# Editing a minibinder against a bacterial association-domain protein

The target was a protein from an unclassified Candidatus Sulfopaludibacter, annotated as containing a calcium/calmodulin-dependent protein kinase II association domain.

Target sequence: MTKIMAACAVAALLSGDLAAADSDAGIAREIVAIERRVMDGWQKGDPGPALETSDREITYFHIMTDRRLDGLPALRALYEPYRGTPLFDRYEMLDPKVQVCGDVAVLTYNFVRRNGTAESRWNATQVYQRKKEGWRVIHSHWSMTRPAA

Starting binder, 72 residues: MNKELVKKQKASNPVVKRMLKEAEEEEREFLNEVKDEDGFALLQVFDYEGSTDPEERAIYERAMDIYDKVMA

In silico complex, binder last:
């Protein structure tokens, strides 16, 4: 028992450390790629990727909502009217960071979006969870990046 | 068609509605002028935060002052 547990622990630790490091980096790349597909959708007036990536029980904060939105139907009602209208023509995801904890990954980044002369800066928090169908956003929080006074 | 849908959705947004309902008369006049301009909606006004056009930035600053008052 002890020898087997020690061997499994060491093997799991060595494989787990290398697999976790590779898996965490791989998960980070996958999560960022999903988020870019979502932003590419918005850039061409397609909320589809955002809605498809959103969990049925998603919770959502944004400066353009007066309270927490609960559930995909509410988020769809917020997003769907923008179908066919690009939200921006250019964007940058700045310094994306992914913190992996089990089947949950927290993505944070600063976001710049532009339309002609218009430009705005945002803080994004996207909490992803691994589901049967893939990674899904279970919580999304957007705030504007404000300069220091 | 898409422009009309965006305009209608922006006008029906709960934050926009609350700002229009609770703003003072002069502030409501400002919001209505921004709301009625082609391509201007309060959501787009937030995108003026970093604009290279100083008039767009001024619109943003005033809209944010109203937002901060109403949504506090």

The site combined a target loop, I63 to D66, with helical Y82 and strand residues including R113, A118 to S120 and M144. The binder met it chiefly through the start of helix 2, helix 4 and the following loop, and helix 5. All structures and binding outcomes here were computed, and none was measured.

## Trial 1

V to M at position 16 and D to N at position 47 were together predicted to destabilize the complex. The variant could not be placed reliably. Binder V16 had only grazed target M64, whereas D47 had formed a salt bridge with target R113 and hydrogen bonds with E119 and S120. Losing that charge was the likelier cause, though it was not tested alone.

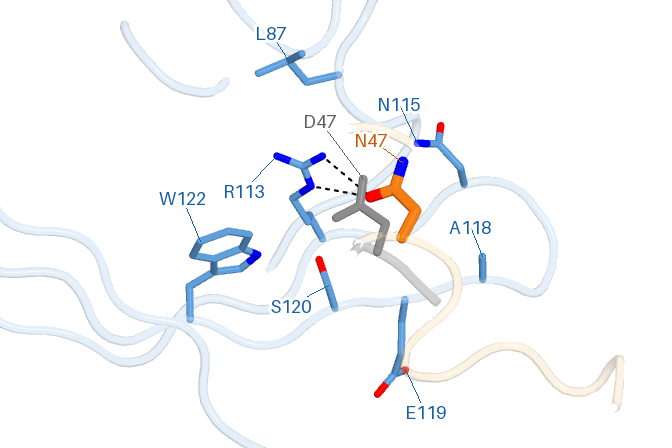
D to N at position 47 near target R113, E119 and S120, with the old side chain gray, the new one orange and target residues blue. Each close-up shows one of several predicted models, with close polar atoms joined by dashes; the discussion ignores those that don't recur across predictions.

## Trial 2

D to S at position 47 with E to R at position 49 was predicted to destabilize the complex greatly, and left no dependable pose. Serine could not supply the salt bridge to target R113, while arginine put a positive charge where binder E49 had rested against target M144.

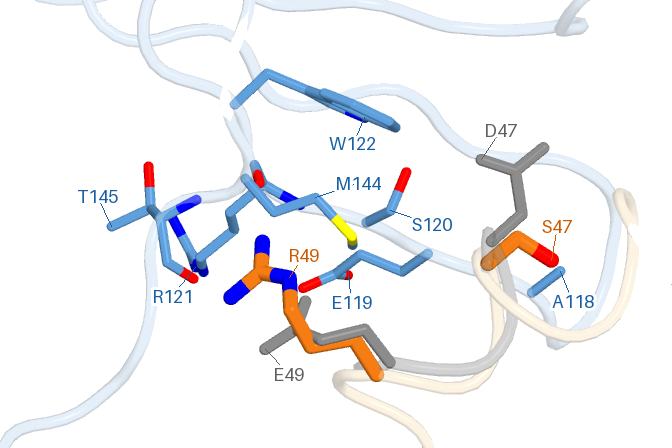
D to S at position 47 and E to R at position 49, overlaid on the earlier pose near target E119, S120, R121 and M144.

## Trial 3

N to Q at position 2 and G to H at position 50 left predicted stability about the same. Binder position 2 lost a faint contact with target T85. H50 kept glycine's backbone hydrogen bond with target E119 and added packing against E119 and R121, without evident benefit.

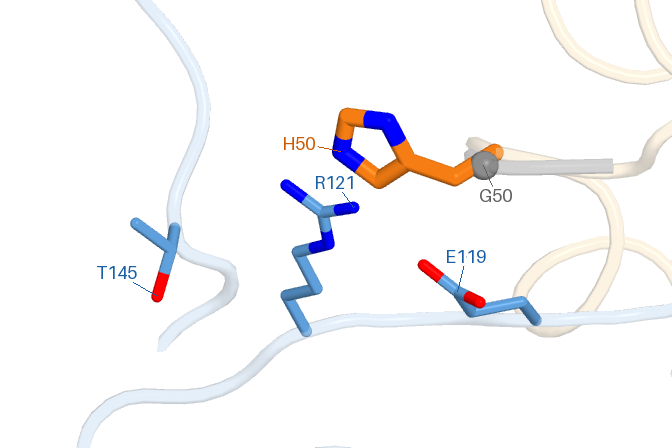
G to H at position 50 beside target E119, R121 and T145.

## Trial 4

S to T at position 12 and E to Q at position 49 were predicted to stabilize the complex greatly, giving a new running best. Binder T12 reached target P81, which serine had not steadily touched. Q49 exchanged packing against target M144 for contact with P147 and hydrogen bonds to the backbone of R121 and T145. An amide can donate hydrogen bonds where a carboxylate cannot, which may explain part of the gain. Binder K8 also gained hydrogen bonds to target P81 and T85.

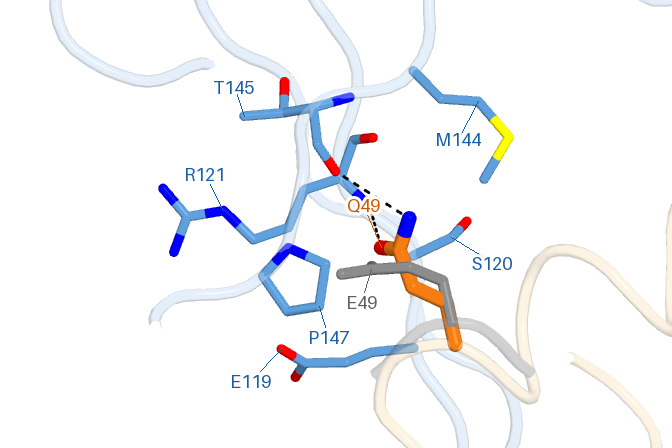
E to Q at position 49 among target R121, M144, T145 and P147.

## Trial 5

The pairing of A to E at position 11 and D to H at position 38 was predicted to destabilize the complex. Neither position held a steady target contact before or after. Binder K8 lost its hydrogen bonds and T12 left target P81, suggesting an indirect shift of helix 1.

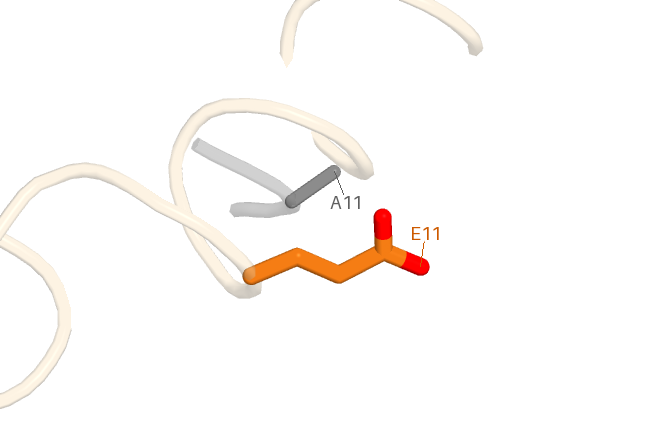
A to E at position 11, with no target residue close enough to draw.

## Trial 6

After V to A at position 15 and T to E at position 52, a large destabilization was predicted. Binder V15 had covered target M64, T65 and D66, but the smaller alanine reached only M64. E52 still touched target T117 but lost threonine's backbone hydrogen bond to it. Either loss could have mattered.

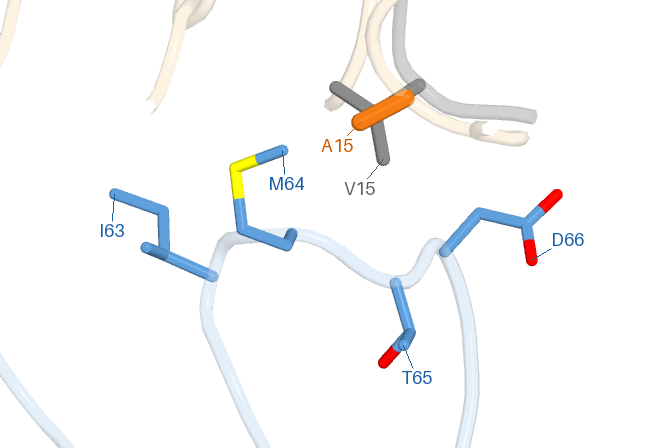
V to A at position 15 beside the target loop from I63 to D66.

## Trial 7

Y to F at position 48 and M to K at position 64 were predicted to destabilize the complex severely, with no trustworthy pose. Binder Y48 had only brushed target A118, and binder M64 target I63. A lysine charge near that hydrophobic residue may have been costly.

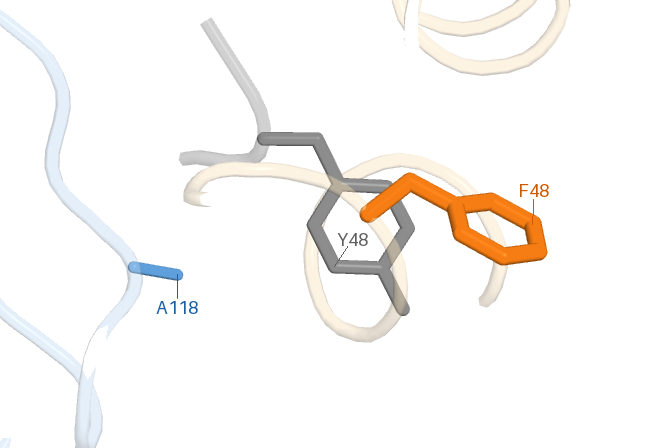
Y to F at position 48, overlaid on the earlier pose beside target A118.

## Trial 8

Q to S at position 9, Q to D at position 49 and S to F at position 51 were predicted to be strongly destabilizing. The binding geometry became uncertain. Binder Q9 had lain against target Y82, and S51 against A118, where a ring might crowd the strand. Aspartate could not donate Q49's hydrogen bonds to the target backbone. All were plausible causes.

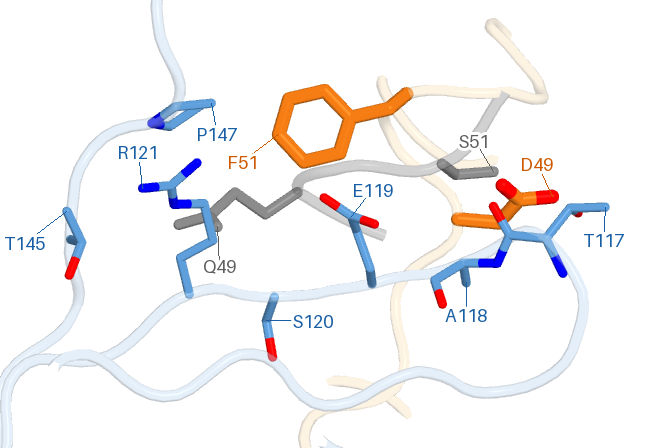
Q to D at position 49 and S to F at position 51, overlaid on the earlier pose near target T117, A118, R121 and T145.

## Trial 9

L to I at position 5 with F to W at position 46 was predicted to destabilize the complex substantially. Binder position 5 lost target Y82, and K8 lost P81 and T85. W46 kept phenylalanine's partners, target I63, M64, W122 and M144. Its larger ring may have displaced the binder, or isoleucine may have loosened helix 1.

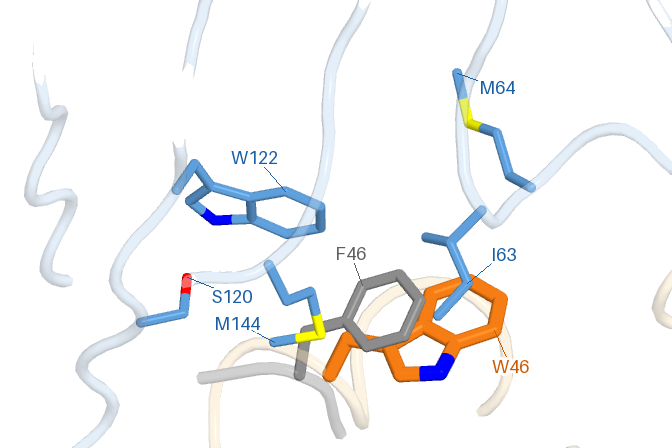
F to W at position 46 among target I63, M64, W122 and M144.

## Trial 10

F to W at position 30, D to H at position 38 and Y to F at position 48 made little predicted difference to stability. Binder positions 30 and 38 stayed clear of the target, and F48, like tyrosine, skimmed target A118. This tolerance pointed toward the lysine as the problem in trial 7.

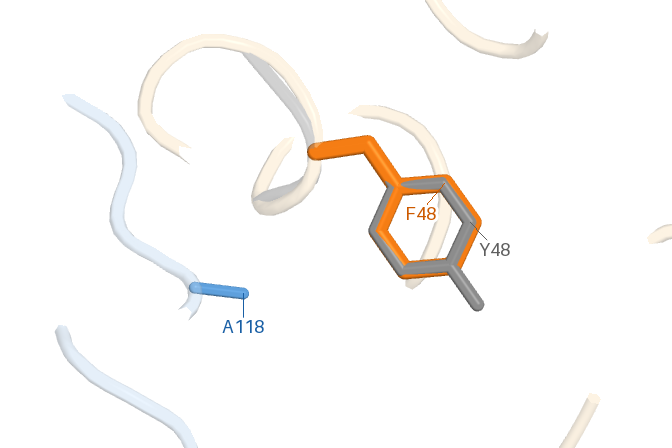
Y to F at position 48 next to target A118.

## Trial 11

Predicted stability was essentially unchanged by T to D at position 52 and A to K at position 58. Binder position 58 had no steady contact in either form. D52 kept touching target T117 without the backbone hydrogen bond. That bond thus seemed dispensable, casting more suspicion on the alanine in trial 6.

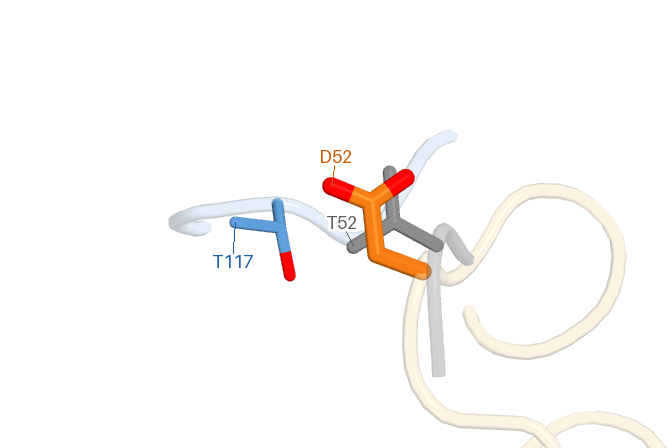
T to D at position 52 beside target T117.

## Trial 12

D to H at position 38, F to Y at position 40 and Y to F at position 48 were predicted to stabilize the complex, and the variant became the running best. Binder F48 now settled against target A118, L43 gained target W122, and L5 gained P81, although K8 lost its hydrogen bonds. Positions 38 and 40 made no steady contact. The difference from trial 10 lay in adding Y40 and retaining F30, so an indirect effect seemed likely.

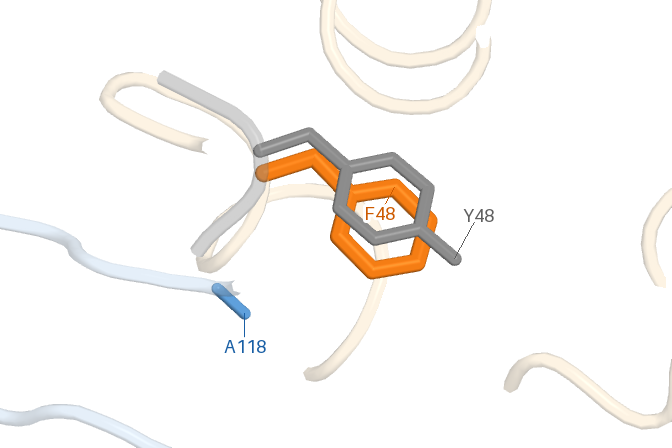
Y to F at position 48 alongside target A118.

## Trial 13

L to I at position 42 and F to W at position 48 brought a large predicted destabilization. Binder position 42 lost target M64, while W48 still met A118. Binder L43 also lost target Y82 and W122, and F46 lost M64. Isoleucine's branching near the backbone or tryptophan's bulk may have unseated helix 4.

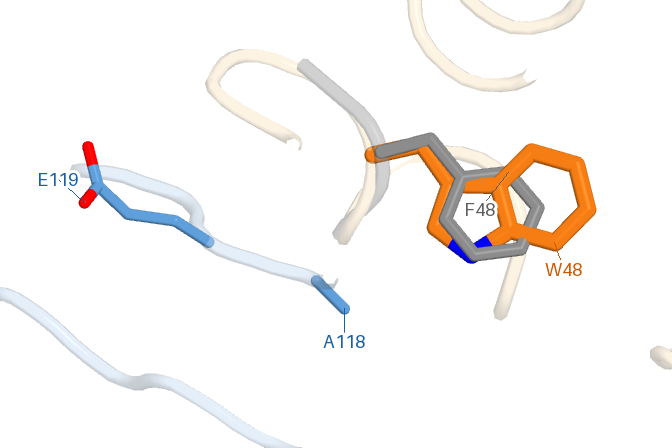
F to W at position 48 near target A118 and E119.

## Trial 14

A to E at position 11 and K to F at position 35 were predicted to stabilize the complex, and both passed into the running best. Neither position steadily touched the target, and binder Q9 lost a hydrogen bond to target Y82, so the contacts did not explain the gain. E11 had accompanied the opposite outcome in trial 5, with a different partner edit and background.

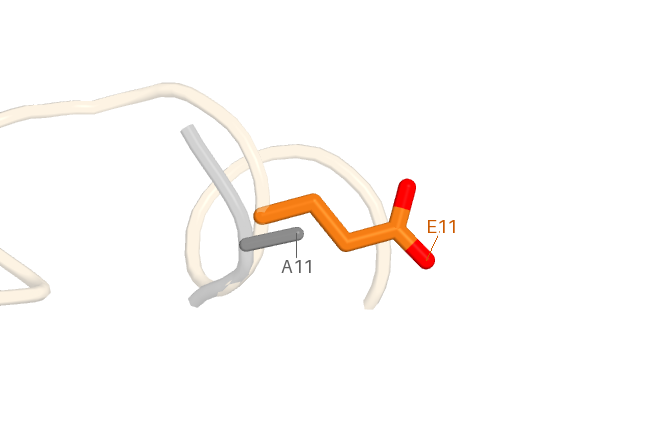
A to E at position 11, with no target residue within drawing range.

## Trial 15

P to V at position 14 with L to A at position 42 was predicted to destabilize the complex sharply. The new residues still touched target D66 and M64, respectively, but binder V15 lost D66. Proline may have set the start of helix 2, and alanine offered less hydrophobic surface than leucine.

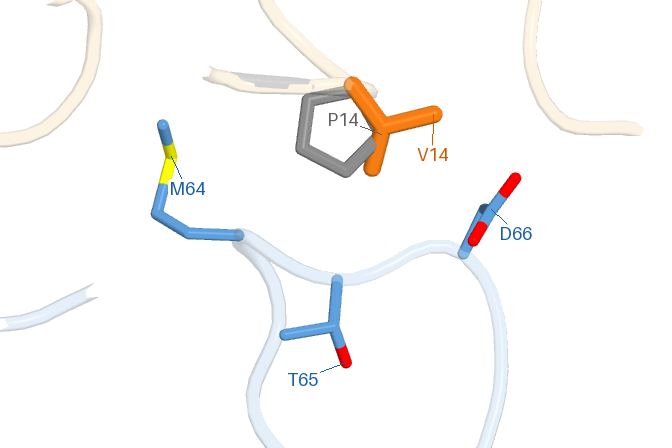
P to V at position 14 beside target M64, T65 and D66.

## Trial 16

L to I at position 43, S to V at position 51 and Y to A at position 67 were predicted to be highly destabilizing. No convincing pose emerged. Binder L43 had nestled among target M64, Y82, L87 and W122, S51 had hydrogen-bonded to the backbone of target T117, and Y67 had covered target I63. The edits altered shape, removed a hydroxyl and removed a ring, and their effects could not be separated.

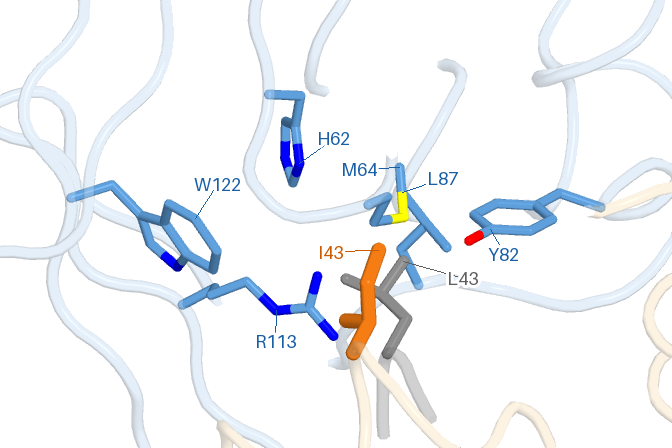
L to I at position 43 among target M64, Y82, L87 and W122.

## Trial 17

Destabilization was predicted for L to I at position 5 with Y to M at position 67. Binder position 5 kept target Y82 but traded P81 for T85. M67 still touched target I63, though without a flat ring, and binder L43 lost target W122. As in trial 9, isoleucine appeared to be an imperfect replacement for leucine.

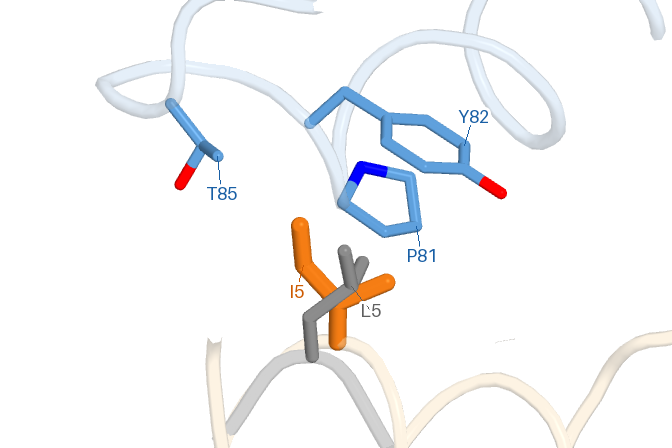
L to I at position 5 near target P81, Y82 and T85.

## Trial 18

N to Y at position 13 and F to L at position 48 were predicted to destabilize the complex. Binder Y13 gave up asparagine's hydrogen bond to the backbone of target M64, gaining one to the backbone of L78 and packing against M64, L78, P81 and Y82. L48 only skimmed target A118 and E119, and binder P14 lost target D66. The added contacts apparently did not repay the losses.

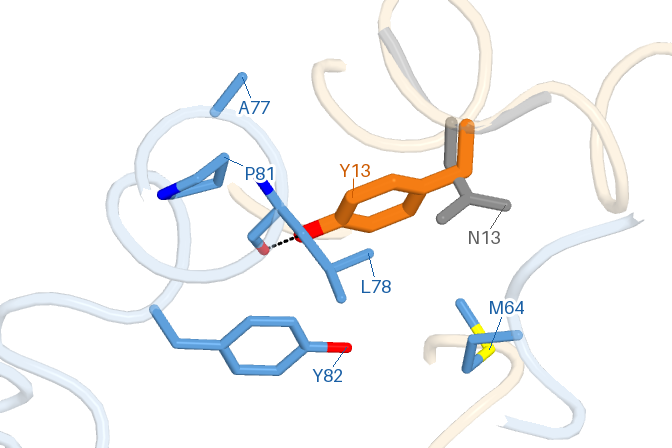
N to Y at position 13 among target M64, L78, P81 and Y82.

## The final design and what the target wants

The best design came from trial 14 and carried the edits of trials 4, 12 and 14. Its interface was modelled with confidence, and its complex was predicted to be far more stable than the starting one.

Final binder: MNKELVKKQKETNPVVKRMLKEAEEEEREFLNEVFDEHGYALLQVFDFQGSTDPEERAIYERAMDIYDKVMA

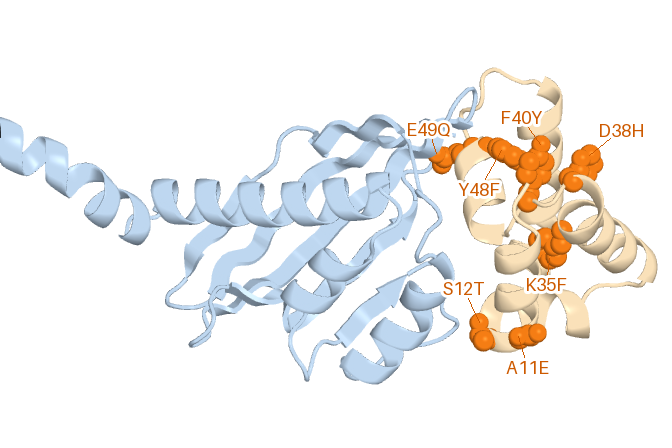
The whole final complex, with the target pale blue, the binder pale orange and side chains that differ from the start as orange spheres.

The predictions favored a closely fitted hydrophobic center: binder L42, L43 and F46 around target M64, with L43 reaching Y82, L87 and W122, and F46 reaching I63 and M144. Binder N13, P14, V15 and Y67 held the target loop from I63 to D66, while L5 lay against target P81 and Y82.

Along the target strands, they favored an acid at binder position 47 for R113, a neutral amide at 49 for the backbone of R121 and T145, phenylalanine at 48 against A118, and a small polar residue at 51 near T117. Positions 50 and 52 tolerated some change.

The changes to avoid appeared to be removing the charge at 47, placing one at 49 or 64, replacing interface leucines with isoleucine, shrinking 15, 42 or 67, and putting tryptophan at 46 or 48. Because every trial combined edits, these preferences remained inferences.